# An Antibody Facing an Acidic, Aromatic Surface on a HAD Family Hydrolase

The target was a HAD family hydrolase from Chloroflexota, a member of a large enzyme family that typically relies on a catalytic aspartate. The site posed a mixed chemical problem. Acidic residues (Asp16, Asp21, Asp22, Asp119, Glu140, Asp143, Glu144) lay close to greasy and aromatic ones (Tyr20, Phe121, Val141, Trp137, Leu146), with Arg36 among them. A binder had to answer negative charge and still cover nonpolar surface.

Target sequence: MIKNPRYPVVLFDWGDTVMYDDPTSTVPMVDWPSVRVVEGVADLLTYLKDSGRQMIIATSATVSDEDQVRAALRRAGIDSYFSKIYCFKNTGISKSEAYYRHILKDLNIPASDVLMVGDSFPRDVQAANMAGIYAVWFSEVSDETLKGKLYTTVHSMQELQALFKSWDKK

The binder was an antibody Fv with a heavy chain (HC) and a light chain (LC), each numbered sequentially from its own first residue.

Starting binder sequence: VH: EVQLVQSGAEVKKPGASVKVSCEASGYTSTRQYINWVRQATGQGPEWMGWMNLKRDRAGYAQKFQGRVTLTGDTSISTAYMELSSLRSEDTAVYYCARLPDPKLPEGYNGNSLWGRGTLVTVSS VL: DIVMTQSPSILSASVGDRVTITCRASQTVDDDLAWYQQKPAEAPKLLIYKASSLQSGVPSRFSGSGSGTEFTLTISSLQPDDFGIYYCQQFYKYPLNFGQGTKVEIK

Backbone model:
Amino acid sequence: MIKNPRYPVVLFDWGDTVMYDDPTSTVPMVDWPSVRVVEGVADLLTYLKDSGRQMIIATSATVSDEDQVRAALRRAGIDSYFSKIYCFKNTGISKSEAYYRHILKDLNIPASDVLMVGDSFPRDVQAANMAGIYAVWFSEVSDETLKGKLYTTVHSMQELQALFKSWDKK
Amino acid sequence: EVQLVQSGAEVKKPGASVKVSCEASGYTSTRQYINWVRQATGQGPEWMGWMNLKRDRAGYAQKFQGRVTLTGDTSISTAYMELSSLRSEDTAVYYCARLPDPKLPEGYNGNSLWGRGTLVTVSS
Amino acid sequence: DIVMTQSPSILSASVGDRVTITCRASQTVDDDLAWYQQKPAEAPKLLIYKASSLQSGVPSRFSGSGSGTEFTLTISSLQPDDFGIYYCQQFYKYPLNFGQGTKVEIK
Repeated sequence: MIKNPRYPVVLFDWGDTVMYDDPTSTVPMVDWPSVRVVEGVADLLTYLKDSGRQMIIATSATVSDEDQVRAALRRAGIDSYFSKIYCFKNTGISKSEAYYRHILKDLNIPASDVLMVGDSFPRDVQAANMAGIYAVWFSEVSDETLKGKLYTTVHSMQELQALFKSWDKK
Repeated sequence: EVQLVQSGAEVKKPGASVKVSCEASGYTSTRQYINWVRQATGQGPEWMGWMNLKRDRAGYAQKFQGRVTLTGDTSISTAYMELSSLRSEDTAVYYCARLPDPKLPEGYNGNSLWGRGTLVTVSS
Repeated sequence: DIVMTQSPSILSASVGDRVTITCRASQTVDDDLAWYQQKPAEAPKLLIYKASSLQSGVPSRFSGSGSGTEFTLTISSLQPDDFGIYYCQQFYKYPLNFGQGTKVEIK
């Protein structure tokens, strides 16, 4: 219930950002013996939903199609938070400046309304920044707290929630 | 000085298990993956998996899934690789290493660090 | 899995020679390619990352080029210290596979 929230549209990478990935698997995540949500994501998604923000999956997954991604999210009980899913199979585009520009065009919104969260600096930060989208690097592989004109770094979903809360204060 | 210090050589019989340690000494990030790589004599290096000490998470190459277990103890900045059901083909030098990583910014991919290796010999 | 294939397997050369080693990936790895040198009984040493970026402390006679699926390591004037085994490695996606190696030996 936040009026005109900063970054009303939030894009999330799927693997190792929302749900833990196995990068060596050739099987769609929905078909794994078990699926796991990244620590703190469920609380963050609840906060963002209550703030009136739209949440969208933006993944480079090539093994899972849109329906399989949604089914994996449903297995984890978090599918209802996400209004849309962009993946390689439904865009035909690998993560790049063109991928993010495609999303902006499809959503018909300015880049300034969008924030991207992901764990890969080249694919989730640099590529999004090239399209004018602010990014949060969710870094599990570095203690560095890098910041730039269009990005910052968090090391936990709790830190990301605190960042949104700080923007939402009046 | 930052170093990865590995445990000493091991001689094992087929069917046994081996556990190799890798201690990060000096300043090093426990968030960075410790990669495990083995190399048999006359062969190229073979990537086995990664371990994130801070998050207590590991990932494995398909070939080693089910036989290798990667663990860690953050209180002593140490990663462990345990390989079970040993065969003679598992005779190799086992390295822990920081490698270039697809998630890192470009400039950080020059931060390479290798342990000296641990020879594991499997013989009947 | 991305398979990395090097050529030649063995390269005999003299001090002062220009040496070229190639690495082919089974699918694109963009420029996420590293080159290593390994001496007997030592761990591999990083020479080049991101296909062409020279690691600090590595002599300028080493250079890397290429992108996508074809990569080249060049030593412009081979020195006695350069004999050893060279490996490429992709870091585009897991598993972070290595090439099988190229041995550079004295002719």

All structures and binding outcomes described here were computed from models, and none has been tested in the laboratory. Each trial was compared with the parent sequence, meaning the best design up to that point.

## Trial 1: HC Gln32Arg + HC Leu104Gly

HC Gln32Arg + HC Leu104Gly was predicted to weaken binding. In the parent sequence, HC Leu104, in CDR-H3, packed on target Trp137 and Val141, while HC Gln32, in CDR-H1, only grazed Val141. Gly104 kept slight contacts with Phe121, Pro122 and Trp137, and Arg32 came only marginally near Asp143. The neighboring HC Arg31 lost its salt bridge with Asp143. Losing the leucine side chain probably cost nonpolar packing, though the two mutations were not separated. The parent sequence stayed unchanged.

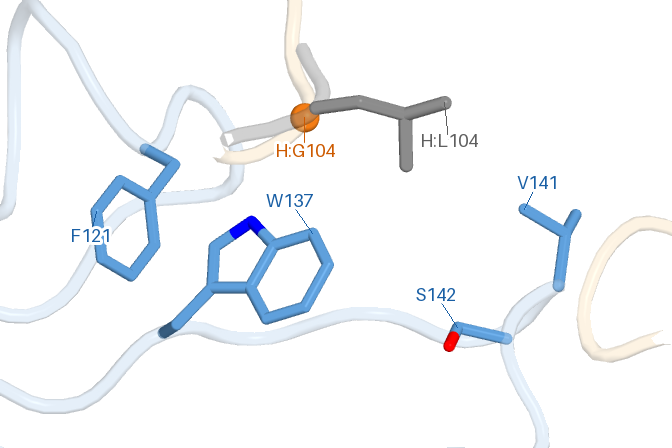
HC Leu104Gly near target Phe121, Trp137, Val141 and Ser142, with the old side chain in gray, the new one in orange and target residues in blue. Here and below, any dashes link polar atoms that lie close in one sampled model; the discussion ignores those that don't recur across predictions.

## Trial 2: HC Lys103Leu + HC Pro105Ile

The flag on HC Lys103Leu + HC Pro105Ile was a possible affinity loss, and a large one by prediction. Both residues sit in CDR-H3. Lys103 had formed salt bridges with target Asp16 and Asp119, packed on Asp119, Ser120 and Val141, and paired backbone to backbone with Phe121. Pro105 had packed on Phe121 and Trp137. The double mutant gave no dependable bound arrangement. Leucine cannot replace a positive charge between two aspartates, which may explain part of the loss; the share due to Pro105Ile is unknown. The parent sequence was kept.

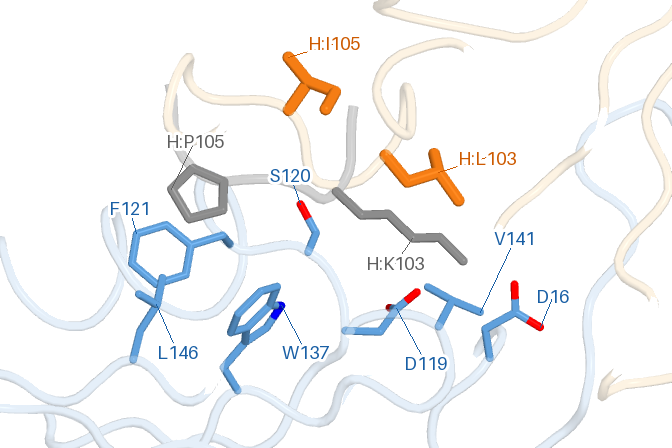
HC Lys103Leu and HC Pro105Ile near target Asp16, Asp119, Ser120, Phe121, Trp137, Val141 and Leu146.

## Trial 3: HC Lys103Gly + HC Leu104Asn + HC Tyr108Phe

If HC Lys103Gly + HC Leu104Asn + HC Tyr108Phe were made, the binder was predicted to bind the target much worse. The mutations removed the lysine that bridged target Asp16 and Asp119, swapped the leucine on Trp137 and Val141 for a polar residue, and took the hydroxyl from HC Tyr108, which had packed on Glu144 and Leu146. The model could not place the variant reliably on the site. Loss of the lysine's charge is a plausible contributor, but no single mutation can be blamed. The parent sequence was retained.

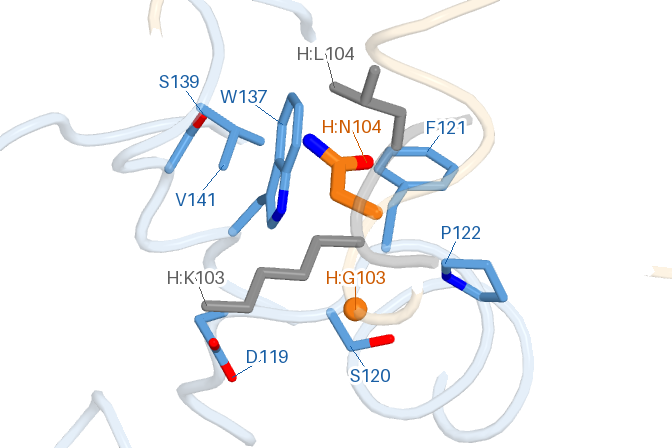
HC Lys103Gly and HC Leu104Asn, laid onto the earlier design's pose, near target Asp119, Ser120, Phe121, Pro122, Trp137, Ser139 and Val141.

## Trial 4: LC Phe91Tyr

LC Phe91Tyr was predicted to improve binding. This CDR-L3 residue had no steady target contact before or after the mutation, which adds only a hydroxyl. Elsewhere, the backbones of HC Pro102 and LC Tyr92 gained hydrogen bonds to target Ser120 and Arg123, while HC Ser29 lost its packing on Asp143. These changes were indirect and do not clearly explain the gain. LC Tyr91 was carried forward in the new parent sequence.

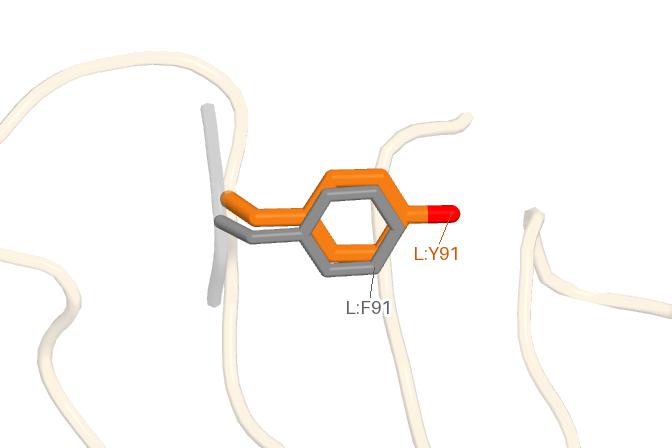
LC Phe91Tyr in CDR-L3, with no target residue close enough to be drawn.

## Trial 5: HC Arg57Trp

The flag on HC Arg57Trp was a possible affinity loss, predicted to be plain rather than drastic. In CDR-H2, Arg57 formed a salt bridge with target Asp16, packed on Tyr20, and used its side chain to hydrogen-bond to the backbone of Asp21. It also sat near the like-charged Arg36. Trp57 packed on Tyr20, Asp21 and Asp22 but could not form the salt bridge. Aromatic packing apparently did not repay the lost charge pairing. Arg57 stayed in the parent sequence.

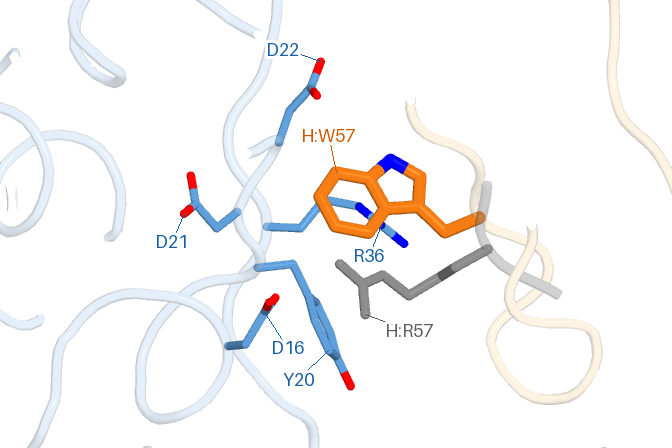
HC Arg57Trp near target Asp16, Tyr20, Asp21, Asp22 and Arg36.

## Trial 6: HC Thr28Gln + HC Lys103Pro + LC Tyr92Phe

If HC Thr28Gln + HC Lys103Pro + LC Tyr92Phe were made, the binder was predicted to bind far worse. HC Thr28, in CDR-H1, had only brushed target Asp143. LC Tyr92, in CDR-L3, had bonded to Arg123 through its backbone. HC Lys103 had held its salt bridges with Asp16 and Asp119. With all three changed, no trustworthy placement emerged. Proline carries no charge to answer the aspartates, a likely but unisolated factor. The parent sequence did not change.

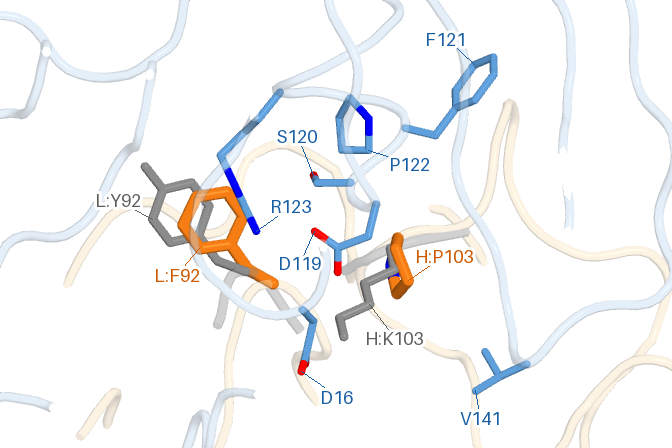
HC Lys103Pro and LC Tyr92Phe near target Asp16, Asp119, Ser120, Phe121, Pro122, Arg123 and Val141.

## Trial 7: HC Asn52Asp + HC Lys54Leu + HC Ala58Thr

HC Asn52Asp + HC Lys54Leu + HC Ala58Thr was predicted to improve binding. All three lie in CDR-H2, yet none gained a firm contact: Asp52 lost a faint touch on target Glu140, Leu54 remained without contact, and Thr58 merely approached Asp22. Nearby, HC Trp50 began packing on Pro23, and HC Arg55 packed on Tyr20 and made a backbone hydrogen bond to Arg36. The two backbone bonds gained with LC Phe91Tyr disappeared. The new packing may have helped, but the trial did not divide credit among the mutations. All three entered the parent sequence.

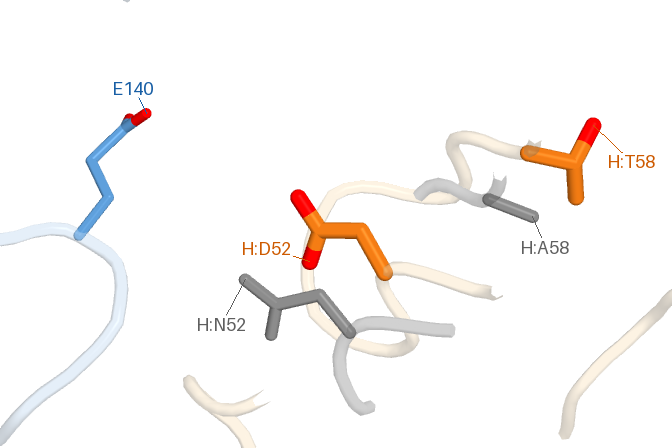
HC Asn52Asp and HC Ala58Thr, with target Glu140 drawn.

## Trial 8: HC Gly59His + HC Leu104Asp

The flag on HC Gly59His + HC Leu104Asp was a possible affinity loss, predicted to be large. HC Gly59, in CDR-H2, had made slight contacts with target Asp22 and Thr24; HC Leu104 had packed on Trp137 and Val141. No credible bound pose was found for the pair. A negative charge in place of leucine suits neither nonpolar neighbors nor an acidic site, though histidine at 59 may also have contributed. The parent sequence was kept.

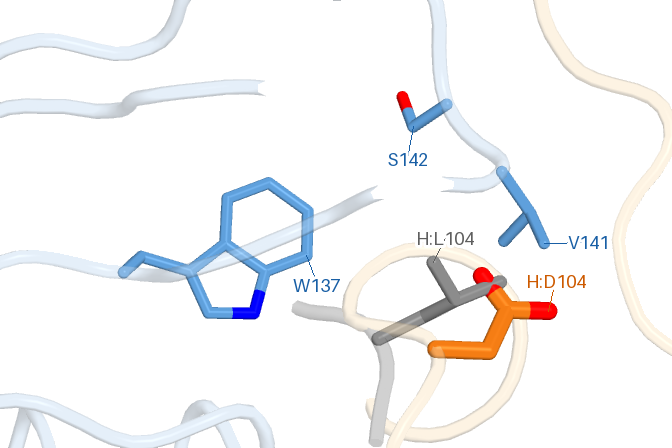
HC Leu104Asp near target Trp137, Val141 and Ser142.

## Trial 9: HC Leu104Gln

If HC Leu104Gln were made, the binder was predicted to bind the target about equally well. Gln104 still packed on target Trp137 but lost Val141. HC Arg31 gave up packing on Ser142 and Asp143, and the HC Arg55 side chain lost a hydrogen bond to the backbone of Glu140. Glutamine is uncharged and large enough to keep covering Trp137, which may be why the change was tolerated. Without a gain, Leu104 remained.

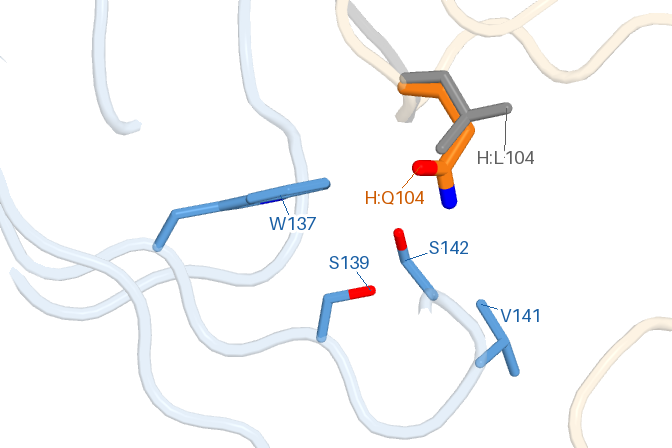
HC Leu104Gln near target Trp137, Ser139, Val141 and Ser142.

## Trial 10: HC Thr58Ala

HC Thr58Ala was predicted to have essentially no effect on binding. It restored the starting residue at this CDR-H2 position, and both side chains only skimmed target Asp22. HC Arg57 gained a salt bridge with Glu140, without a clear benefit. The result suggests that threonine added little to the earlier three-mutation gain. Thr58 stayed in the parent sequence.

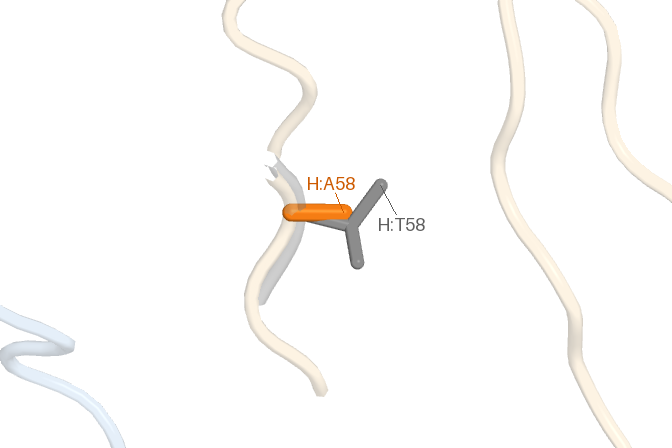
HC Thr58Ala in CDR-H2, with no target residue close enough to be drawn.

## Trial 11: LC Leu96Arg

The flag on LC Leu96Arg was a possible no-op for affinity, by prediction. Neither side chain at this CDR-L3 position had a steady target contact, so the added positive charge apparently found no acidic partner. Leu96 was retained.

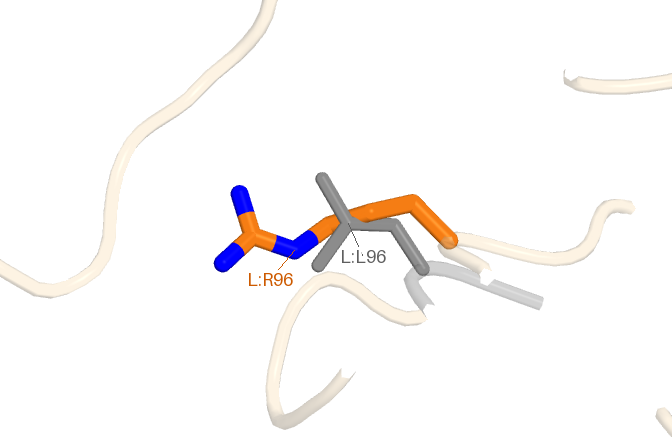
LC Leu96Arg in CDR-L3, with no target residue close enough to be drawn.

## Trial 12: HC Tyr33Val + HC Arg55Phe + HC Lys103Tyr

If HC Tyr33Val + HC Arg55Phe + HC Lys103Tyr were made, the binder was predicted to bind much worse. HC Tyr33, in CDR-H1, had packed on target Val141. HC Arg55 had packed on Tyr20 and formed a salt bridge with Glu140, and HC Lys103 had bridged Asp16 and Asp119. The variant had no dependable modeled interface. Two positive charges facing acids were removed together, a probable cost that cannot be apportioned. The parent sequence stood.

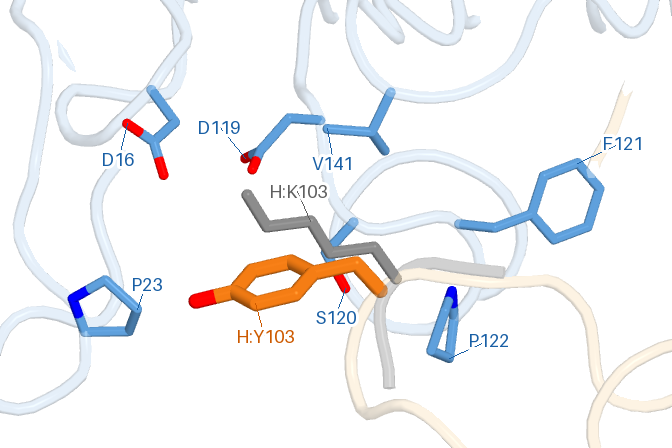
HC Lys103Tyr near target Asp16, Pro23, Asp119, Ser120, Phe121, Pro122 and Val141.

## Trial 13: HC Arg57Glu + HC Gly59Gln

HC Arg57Glu + HC Gly59Gln was predicted to weaken binding severely. Arg57 had paired with target Asp16, packed on Tyr20 and bonded to the backbone of Asp21; Gly59 had lightly touched Asp22 and Thr24. The model settled on no reliable pose. Glutamate would set negative charge against Asp16, a likely source of repulsion, but Gly59Gln could share the blame. Neither mutation was adopted.

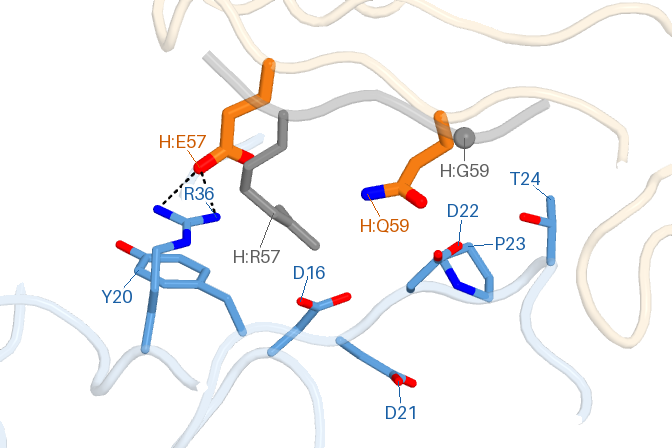
HC Arg57Glu and HC Gly59Gln near target Asp16, Tyr20, Asp21, Asp22, Pro23, Thr24 and Arg36.

## Trial 14: HC Glu106Leu + HC Asn111Asp

The flag on HC Glu106Leu + HC Asn111Asp was a possible affinity gain, plain in the prediction. Both CDR-H3 positions lacked steady target contact before and after. Some contacts were even lost: HC Arg31 with His155, the HC Arg55 side chain with the backbone of Glu140, and HC Lys103 with Val141. The contacts therefore do not explain the improvement, and the two mutations were not separated. Both were carried into the parent sequence.

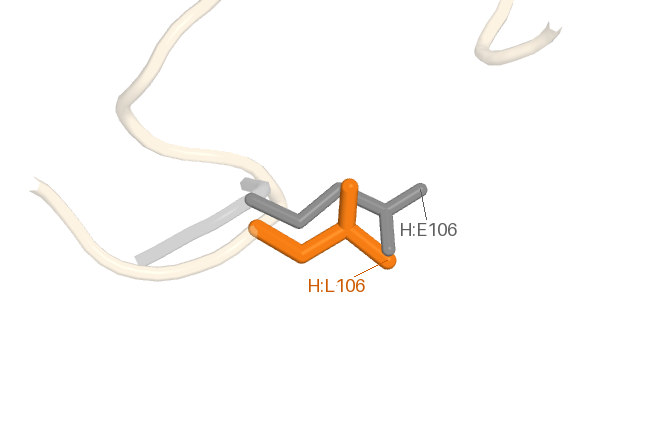
HC Glu106Leu in CDR-H3, with no target residue close enough to be drawn.

## Trial 15: HC Gly59Arg

If HC Gly59Arg were made, the binder was predicted to bind far worse. Arg59 gained a salt bridge with target Asp16 and packed on Pro23, but the whole pose shifted. HC Trp50 lost Pro23, HC Arg55 lost its packing on Tyr20, and HC Arg31 lost Val141. The bulk of arginine probably disturbed a fit that glycine allowed, outweighing the new charge pair. Gly59 was kept.

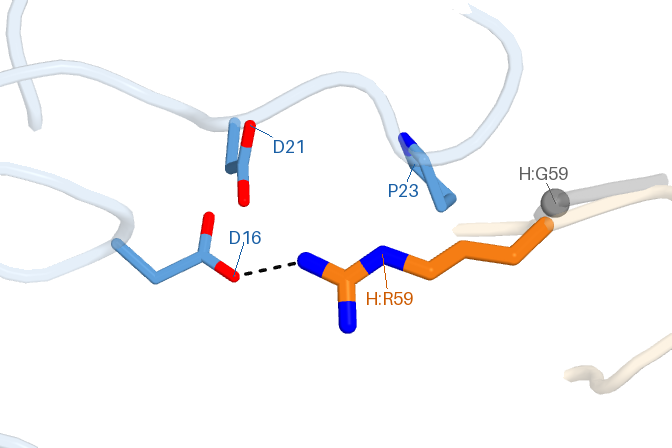
HC Gly59Arg near target Asp16, Asp21 and Pro23, with the old binder laid onto the new pose.

## Trial 16: HC Gly59Ala + LC Tyr94Trp

HC Gly59Ala + LC Tyr94Trp was predicted to weaken binding greatly. Yet Ala59 kept the faint contacts with target Asp22 and Thr24, and Trp94, in CDR-L3, still packed on Pro23 and Thr24 as Tyr94 had. The contacts do not account for the loss, nor show which mutation caused it. The parent sequence remained as it was.

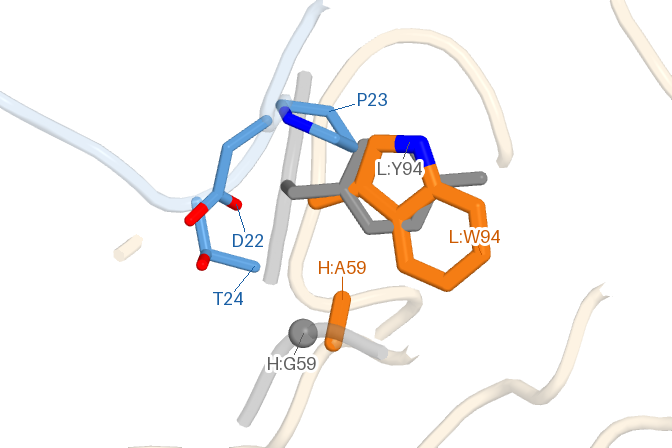
LC Tyr94Trp and HC Gly59Ala near target Asp22, Pro23 and Thr24.

## The Best Design and What the Site Favors

The best design was the parent sequence established by HC Glu106Leu + HC Asn111Asp. It also carried LC Phe91Tyr and HC Asn52Asp, Lys54Leu and Ala58Thr, and was predicted to bind far better than the starting binder.

Final binder sequence: VH: EVQLVQSGAEVKKPGASVKVSCEASGYTSTRQYINWVRQATGQGPEWMGWMDLLRDRTGYAQKFQGRVTLTGDTSISTAYMELSSLRSEDTAVYYCARLPDPKLPLGYNGDSLWGRGTLVTVSS VL: DIVMTQSPSILSASVGDRVTITCRASQTVDDDLAWYQQKPAEAPKLLIYKASSLQSGVPSRFSGSGSGTEFTLTISSLQPDDFGIYYCQQYYKYPLNFGQGTKVEIK

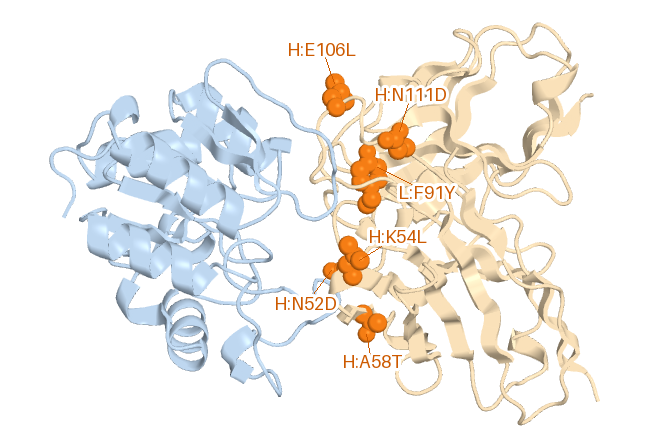
The whole final complex, with the target in pale blue, the binder in pale orange, and side chains that differ from the start as orange spheres.

The predictions favored positive charge where the binder met the target's acids. HC Lys103 faced Asp16 and Asp119, and every variant lacking it fared far worse, though always alongside other mutations. HC Arg57 had firmer support: tryptophan alone was worse, and glutamate, tested with a second mutation, was far worse. HC Arg55 and Arg31 also paired with Glu140 and Asp143, but neither was tested alone.

Nonpolar and aromatic side chains suited the surface around Trp137, Phe121, Val141 and Leu146, where HC Leu104, Pro105, Tyr33 and Tyr108 packed. Position 104 tolerated glutamine; glycine, asparagine and aspartate appeared only in losing combinations. At HC position 59, glycine looked best kept: arginine alone was strongly unfavorable, and histidine, glutamine and alanine each appeared in failed pairs. LC Tyr94 covered Pro23 and Thr24, and its replacement remains unresolved.

Gains also came from residues without steady target contact, so contacts alone were an incomplete guide. For this target, the predictions favor keeping the basic residues opposite the acids, preserving the nonpolar cover, and avoiding acidic substitutions at the interface or added bulk at HC Gly59.